# Antibody recognition of a cysteine-rich CPCC domain

The surface that the antibody covers is a mixed one: a pair of strands, one face of a helix, and loops that include the start of the chain. Greasy and aromatic patches lie beside acids and bases, so the binder must offer both nonpolar bulk and well-placed charge. The target is a cysteine-rich CPCC domain-containing protein from bacteria, and the binder is an antibody Fv. None of the binders described here has been made or assayed; their structures and their binding outcomes alike are computed.

Target sequence: MMQEKESRLPCPCCESLTIGVRDDYEICPVCGWEDDPVQSDDPTFAGGANQSSLNEARKHWQTTRTKVH

Starting binder, heavy and light variable domains: VH: EVQLVESGGGLVQPGGSLRLSCAASGFPGPIPTLHWVRQAPGKGLEWVAVIFARWGSQAYADSVKGRFTISADTSKNTAYLQMNSLRAEDTAVYYCARRRLDSGILSAYWGQGTLVTVSS VL: DIQMTQSPSSLSASVGDRVTITCRASQDIRDMLAWYQQKPGKAPKLLIYSADILQSGVPSRFSGSGSGTDFTLTISSLQPEDFATYYCQQEKRRKQTFGQGTKVEIK

Here is the predicted structure of the unmutated complex.
Amino acid sequence: MMQEKESRLPCPCCESLTIGVRDDYEICPVCGWEDDPVQSDDPTFAGGANQSSLNEARKHWQTTRTKVH
Amino acid sequence: EVQLVESGGGLVQPGGSLRLSCAASGFPGPIPTLHWVRQAPGKGLEWVAVIFARWGSQAYADSVKGRFTISADTSKNTAYLQMNSLRAEDTAVYYCARRRLDSGILSAYWGQGTLVTVSS
Amino acid sequence: DIQMTQSPSSLSASVGDRVTITCRASQDIRDMLAWYQQKPGKAPKLLIYSADILQSGVPSRFSGSGSGTDFTLTISSLQPEDFATYYCQQEKRRKQTFGQGTKVEIK
């Protein structure tokens, strides 16, 4: 049995523990962010695997969570 | 109470067009990541398309690329599949599907499907 | 693209039998594999995600194993309600392809 089975890394966008291997284009099942190493290395870069940049995605995600009523 | 409901299926001639809708209800909050999956009569599941509406990203199966377009209207919590240049082999029940993390559990949600028949 | 190959395509079994279904990915997908059950006229139902995590409400006779490219779904003691078609699906990439399915029929 793999010891790291439940060891997960936070999604670069939503921080949910959903990523198994960083920078390998894994899809976060919570928010849909594709873990593109270019966009992780440059959070201002748009048009990679995700059309939005990581900075834009993080801001949108944080805004959604803070407006819960 | 969480639901995905497909609509827009029907009978269409080869070369024709249809637009499918997937209306999401009971989901708290933002634009979902949505997949379309189809199943021809008596056949297996075939993944068709995905939209990541928040990040402006889509992907398509090679069998439909260039003919089908997935889109979303976030204000209506609805995804769409525009199907053009339809062929007999596109005949299938079309499902929309979504995954959601809820209290640490990844749940899967599927609609009941909508039938598309492409026939002369 | 990642291709998923299931084996067998169909099988016949009796209530109480141990059933094993395999799925092979054309590339390493780590543990990013789901198993679904589908009955005629119904949408697929998620049984197992992340290769071996049992979905809430799914009986413990279902289990999954594997990592990388080779995966197994096991039903330890087949019940009447388990006669269905089973699919694996990879979730590593955005093109989330399915295996061709395994139909489990009553013997």

Residues are numbered sequentially along each chain. In the starting model, heavy-chain W55 lies over target residues G32, W33, A57 and H60, with F52 and R54 beside it and L101 and L106 reaching V30 and P29. The light chain supplies charge: D31 and D52 face K5, while R30, K92, R93 and R94 pair with D24, E26 and E34. This binder is the first template; a mutation enters the template only when predicted binding improves.

## 1. Light M32T

Carrying M32T in CDR-L1, the binder is predicted to be impaired in binding in relation to the template, which stays as it is. Light M32 lies against the target's E26, covering the nonpolar part of that side chain. The model does not place T32 with confidence. Threonine is shorter and more polar, so it probably offers less nonpolar surface here.

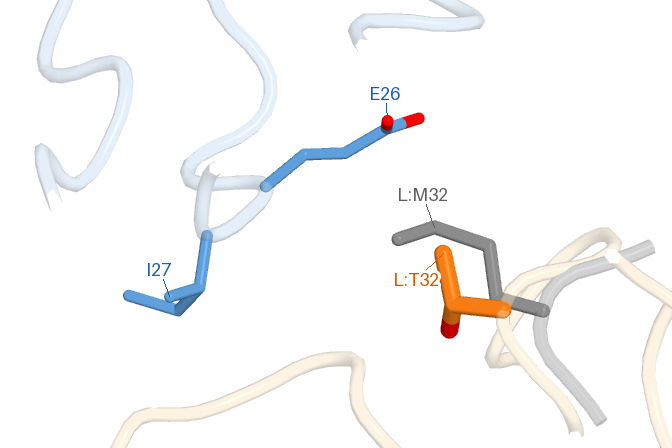
Light M32T, with the old side chain in gray, the new one in orange, and target residues E26 and I27 in blue. In every panel, a dashed line is a polar contact in that particular model; the text goes by what most predictions agree on, which may be fewer bonds.

## 2. Heavy L101S

The likely effect of L101S, in CDR-H3, is that predicted binding gets weaker, and the mutation is not kept. Heavy L101 sits against V30 of the target, a contact between two greasy side chains. No reliable position emerges for S101. A small polar serine can hardly replace leucine's nonpolar bulk, which may account for the loss.

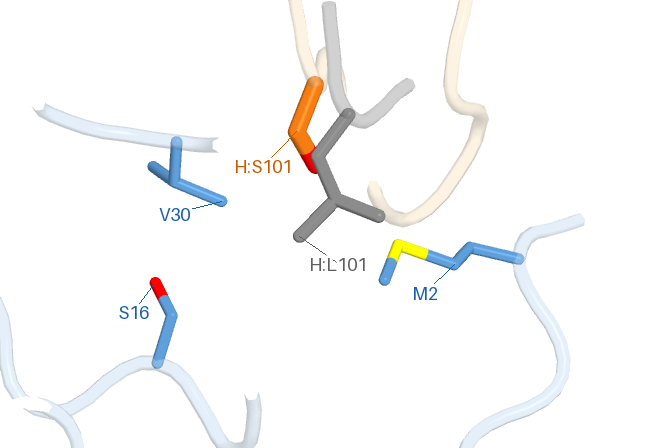
Heavy L101S beside target residues M2, S16 and V30.

## 3. Heavy W55L with light R93G

With W55L in CDR-H2 and R93G in CDR-L3 both in place, the binder appears to underperform the template in the prediction, and neither mutation is retained. Heavy W55 spreads across C13, C31, G32, W33, N50, A57 and H60, and its side chain hydrogen-bonds to the backbone of C31. Light R93 forms a salt bridge with D24. Neither replacement is confidently placed. Leucine lacks an aromatic ring and glycine lacks a charge, so both changes could contribute, but the trial cannot divide the loss between them.

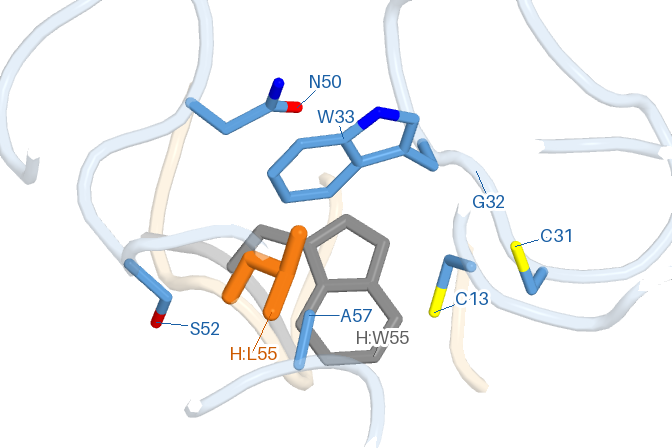
Heavy W55L, laid onto the earlier design's pose, with target residues C13, C31, G32, W33, N50, S52 and A57.

## 4. Heavy T33I with light D52Y

Scoring T33I in CDR-H1 together with D52Y in CDR-L2 suggests essentially unchanged predicted binding to the target, so the template stands. Heavy T33 only grazes G32, and there is little there to lose. Light D52 makes a salt bridge with K5, which an uncharged tyrosine cannot make. Neither new side chain is placed with confidence. Perhaps that salt bridge contributes little, though two opposing effects could also cancel.

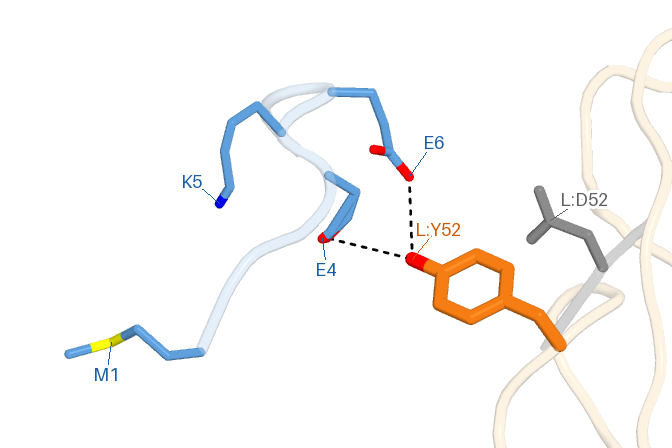
Light D52Y near target residues M1, E4, K5 and E6.

## 5. Light D31Y

Note: D31Y, in CDR-L1, is expected to weaken the complex with the target, and D31 therefore stays. Light D31 bridges two of the target's basic residues, K5 and R8. The model gives no dependable placement for Y31. Tyrosine is neutral, so the likely cost is the loss of a negative charge facing two positive ones.

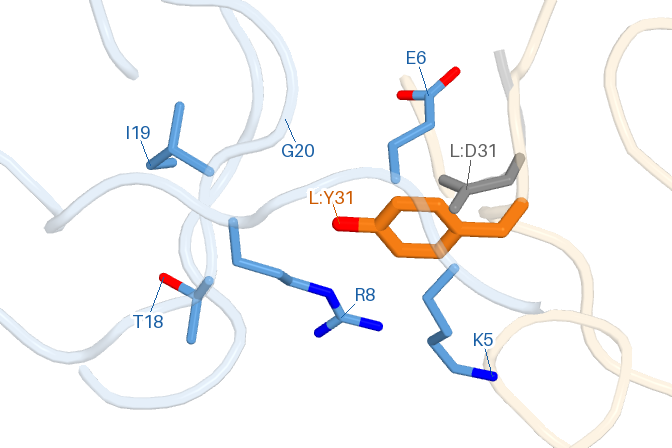
Light D31Y with target residues K5, E6, R8, T18, I19 and G20.

## 6. Heavy P32N

P32N in CDR-H1 of the binder, when compared with the template, produces much tighter predicted binding, and N32 is carried forward. Heavy P32 has no steady contact with the target, and N32 itself lightly touches V30, C31 and W61. The larger change is a shift of the whole pose. Heavy R54 gains a hydrogen bond to the backbone of W61 and contact with T64, and light K92 gains one to the backbone of D24; heavy W55 gives up C13 and its backbone pairing with Q51 and S52. Replacing rigid proline with polar asparagine may permit this new seating, but the direct contacts alone do not explain so large a gain.

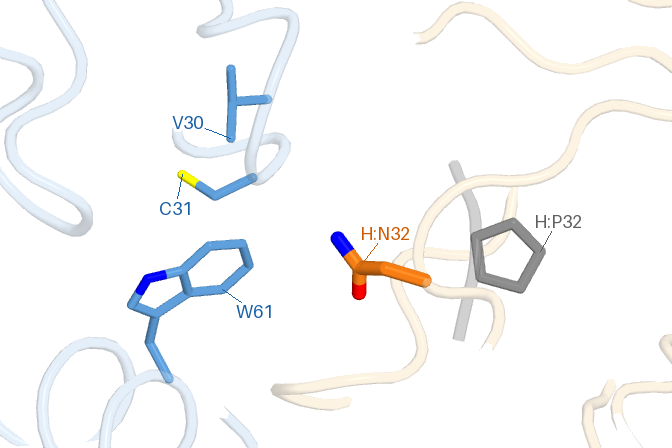
Heavy P32N with target residues V30, C31 and W61.

## 7. Heavy R54S

Carrying R54S in CDR-H2, the binder is predicted to be improved in binding in relation to the template, and S54 joins it. Heavy R54 lies along W61, T64 and R65 of the helix and hydrogen-bonds to T64 and to the backbone of W61. S54 keeps contact with W61, and its own backbone hydrogen-bonds to T64. Fewer contacts thus accompany better predicted binding. One plausible reason is that serine removes a positive charge from beside the target's R65.

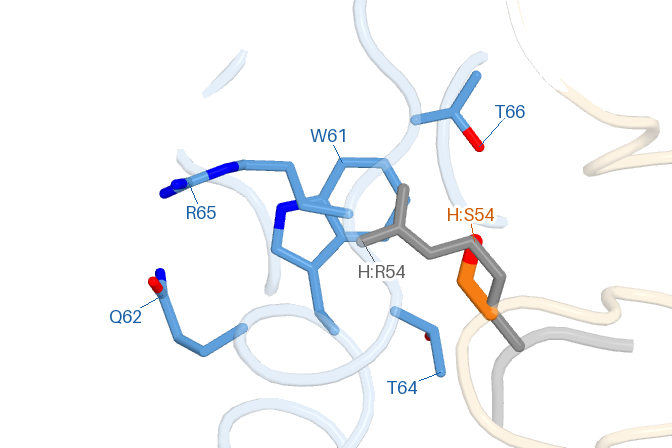
Heavy R54S with target residues W61, Q62, T64, R65 and T66.

## 8. Heavy G29Y

The likely effect of G29Y, in CDR-H1, is that predicted binding gets weaker, and G29 remains. Neither the glycine nor the tyrosine has a steady contact with the target, so the contacts do not explain this result. Tyrosine is far bulkier than glycine and may disturb the loop that carries it, but the model does not show this directly.

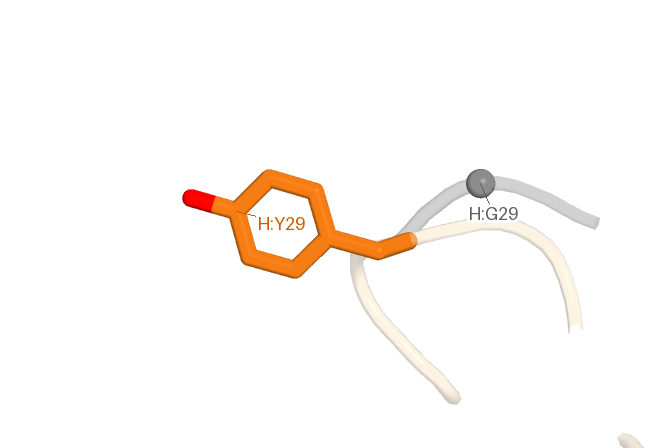
Heavy G29Y, with the old binder laid onto the new pose; no target residue is close enough to be drawn.

## 9. Heavy T33N with heavy D102E

With T33N in CDR-H1 and D102E in CDR-H3 both in place, the binder appears to outbind the template in the prediction, and both mutations are carried forward. Heavy T33 brushes P29 and V30; N33 brushes only P29. At position 102, neither the aspartate nor the longer glutamate, equally acidic, holds a steady contact. The contacts leave the gain unexplained, and the trial cannot say which mutation brings it.

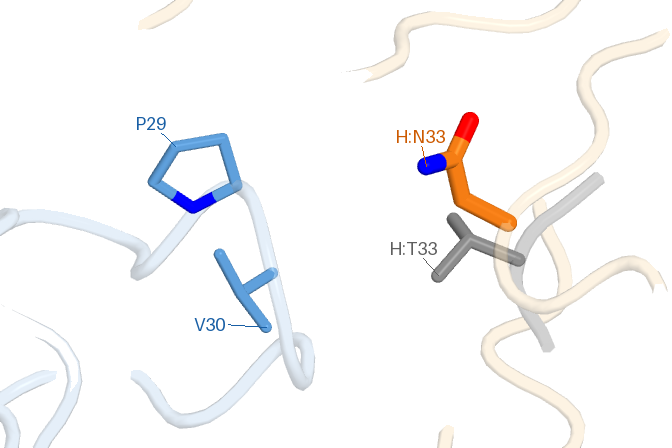
Heavy T33N with target residues P29 and V30.

## 10. Light M32Y

Scoring M32Y in CDR-L1 suggests poorer predicted binding to the target, and M32 is kept. Light Y32 still lies against E26 and adds hydrogen bonds to E26 and to the backbone of T18 and G20. Elsewhere, however, heavy F52 leaves I27 for P29, and light R94 loses a backbone hydrogen bond to E34. The new polar contacts may cost more than they return by disturbing these neighbors.

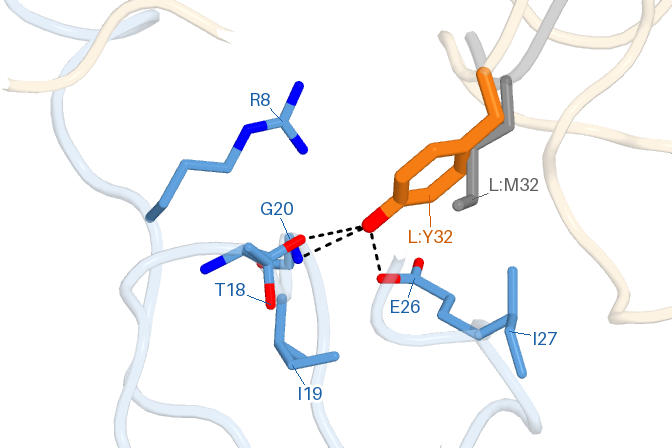
Light M32Y with target residues R8, T18, I19, G20, E26 and I27.

## 11. Light D52S

Note: D52S, in CDR-L2, is expected to leave the complex with the target about as it was, so the template does not change. Light D52 forms a salt bridge with K5, whereas S52 makes a hydrogen bond to the same lysine, and the nearby backbone hydrogen bond from light S50 to K5 disappears. Light D31 still offers K5 a negative charge, which may be why a second one is dispensable.

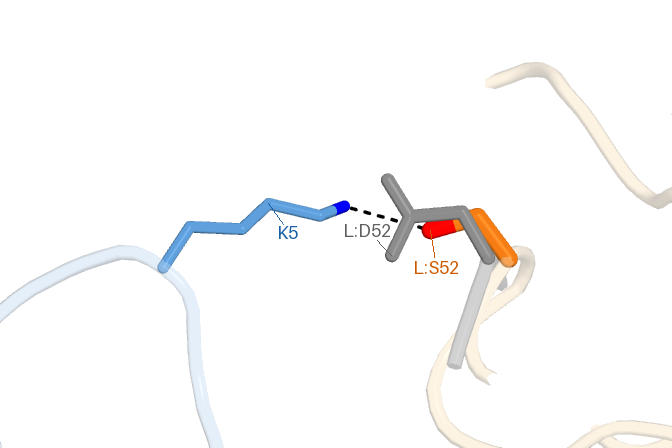
Light D52S with target residue K5.

## 12. Light K92R

K92R in CDR-L3 of the binder, when compared with the template, produces looser predicted binding, and K92 stays. Light K92 forms a salt bridge with D24, hydrogen-bonds to its backbone, and shares a backbone-to-backbone hydrogen bond with I27. R92 reaches the backbone of D24 and Y25 but loses the salt bridge and the link to I27. Positive charge is conserved, so charge alone is not enough; arginine's bulkier head group probably fits less well here.

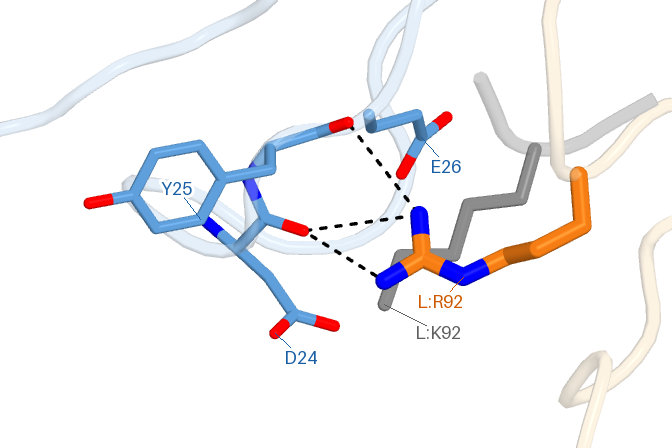
Light K92R with target residues D24, Y25 and E26.

## 13. Heavy W55Y

Carrying W55Y in CDR-H2, the binder is predicted to be about unchanged in binding in relation to the template, which keeps W55. Heavy Y55 still covers W33, A57 and H60. It gives up the tryptophan's contacts with N50 and S52 and exchanges a hydrogen bond to the backbone of C31 for bonds to the backbone of G32 and W33. Both side chains are aromatic and can hydrogen-bond, which may be what this patch requires.

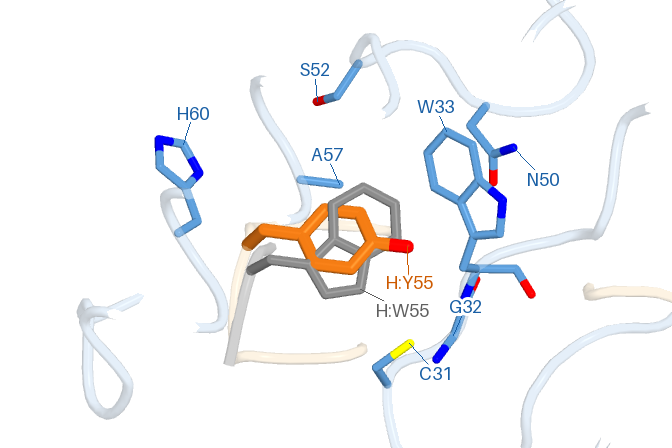
Heavy W55Y with target residues C31, G32, W33, N50, S52, A57 and H60.

## 14. Light S50F

The likely effect of S50F, in CDR-L2, is that predicted binding gets weaker, and S50 is retained. The backbone hydrogen bond to K5 survives, and the F50 ring gains contact with R8. Yet heavy F52 loses I27, and light K92 loses its hydrogen bond to the backbone of D24. A large ring in place of a small serine may push the surrounding contacts out of register.

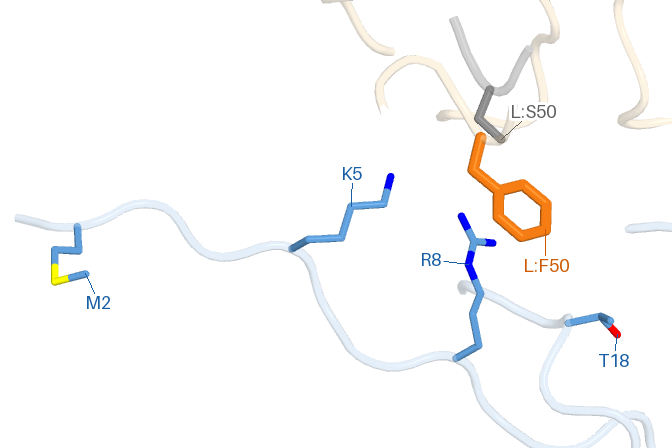
Light S50F with target residues M2, K5, R8 and T18.

## 15. Heavy S54R with light R30S

With S54R in CDR-H2 and R30S in CDR-L1 both in place, the binder appears to underperform the template by a large margin in the prediction, and neither mutation is adopted. Heavy R54 regains its hydrogen bonds to T64 and to the backbone of W61. Light R30 has salt bridges with E6 and E26, although it also sits near the like-charged R8; S30 keeps only a hydrogen bond to E26. Lost charge pairing is a likely contributor, but the two mutations are not separated.

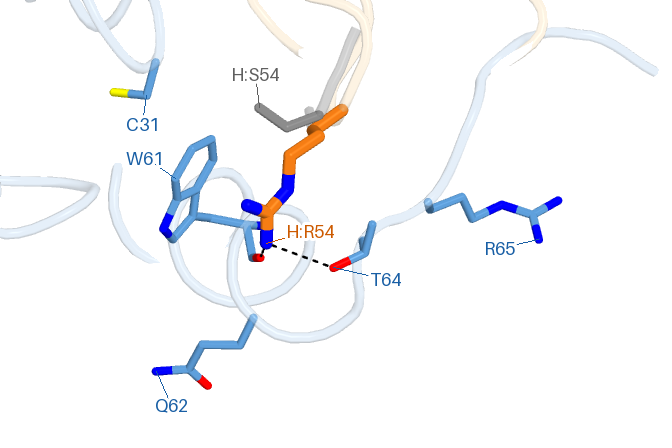
Heavy S54R with target residues C31, W61, Q62, T64 and R65.

## 16. Light R93T

Scoring R93T in CDR-L3 suggests far poorer predicted binding to the target, and R93 stays. Light R93 forms a salt bridge with E34, lies against Y25 and hydrogen-bonds to its backbone. T93 merely grazes I27, the pose shifts, and heavy W55 loses its hydrogen bond to the backbone of C31. Threonine is short and uncharged, so it cannot replace the arginine's pairing with E34.

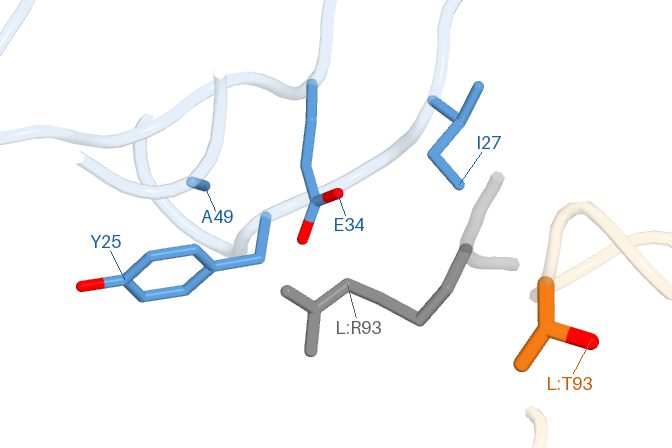
Light R93T with target residues Y25, I27, E34 and A49.

## The best design and what the target wants

The best design is the template that emerges from trial 9, carrying P32N, T33N, R54S and D102E in the heavy chain. It is predicted to bind far better than the starting binder.

Final binder, heavy and light variable domains: VH: EVQLVESGGGLVQPGGSLRLSCAASGFPGPINNLHWVRQAPGKGLEWVAVIFASWGSQAYADSVKGRFTISADTSKNTAYLQMNSLRAEDTAVYYCARRRLESGILSAYWGQGTLVTVSS VL: DIQMTQSPSSLSASVGDRVTITCRASQDIRDMLAWYQQKPGKAPKLLIYSADILQSGVPSRFSGSGSGTDFTLTISSLQPEDFATYYCQQEKRRKQTFGQGTKVEIK

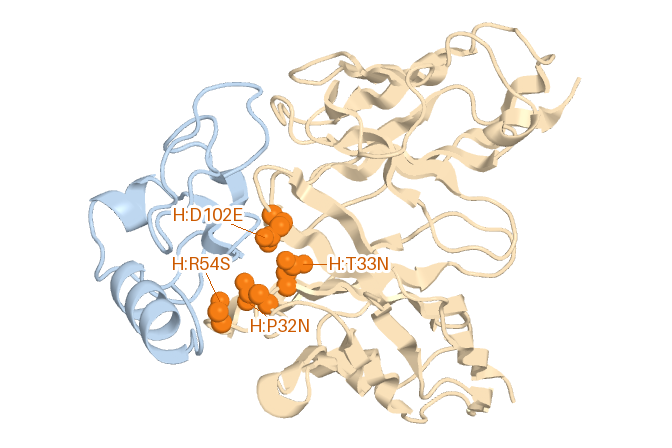
The whole final complex, with the target pale blue, the binder pale orange, and the side chains that differ from the start shown as orange spheres.

For this target, the predictions favor a heavy chain that supplies nonpolar and aromatic contact. Position 55 wants a large aromatic side chain, tryptophan or tyrosine, over W33, A57 and H60; leucine fails only in company with a light-chain mutation, so its own cost is uncertain. Position 101 wants leucine against V30. Position 54, beside the helix, favors small serine over arginine, and position 32 favors asparagine over proline.

The light chain wants charges matched to the target's. R93 and K92 answer E34 and D24, and D31 answers K5; R30 probably helps through E6 and E26, though it is tested only alongside S54R. Position 52 tolerates the loss of its acid. Position 32 favors methionine over both threonine and tyrosine, and position 50 favors serine over phenylalanine.

The predictions advise against removing the charges at light 31 and 93, against adding bulk at heavy 29 or light 50, and against judging a mutation by its number of contacts: R54S improves with fewer, and M32Y fails with new hydrogen bonds.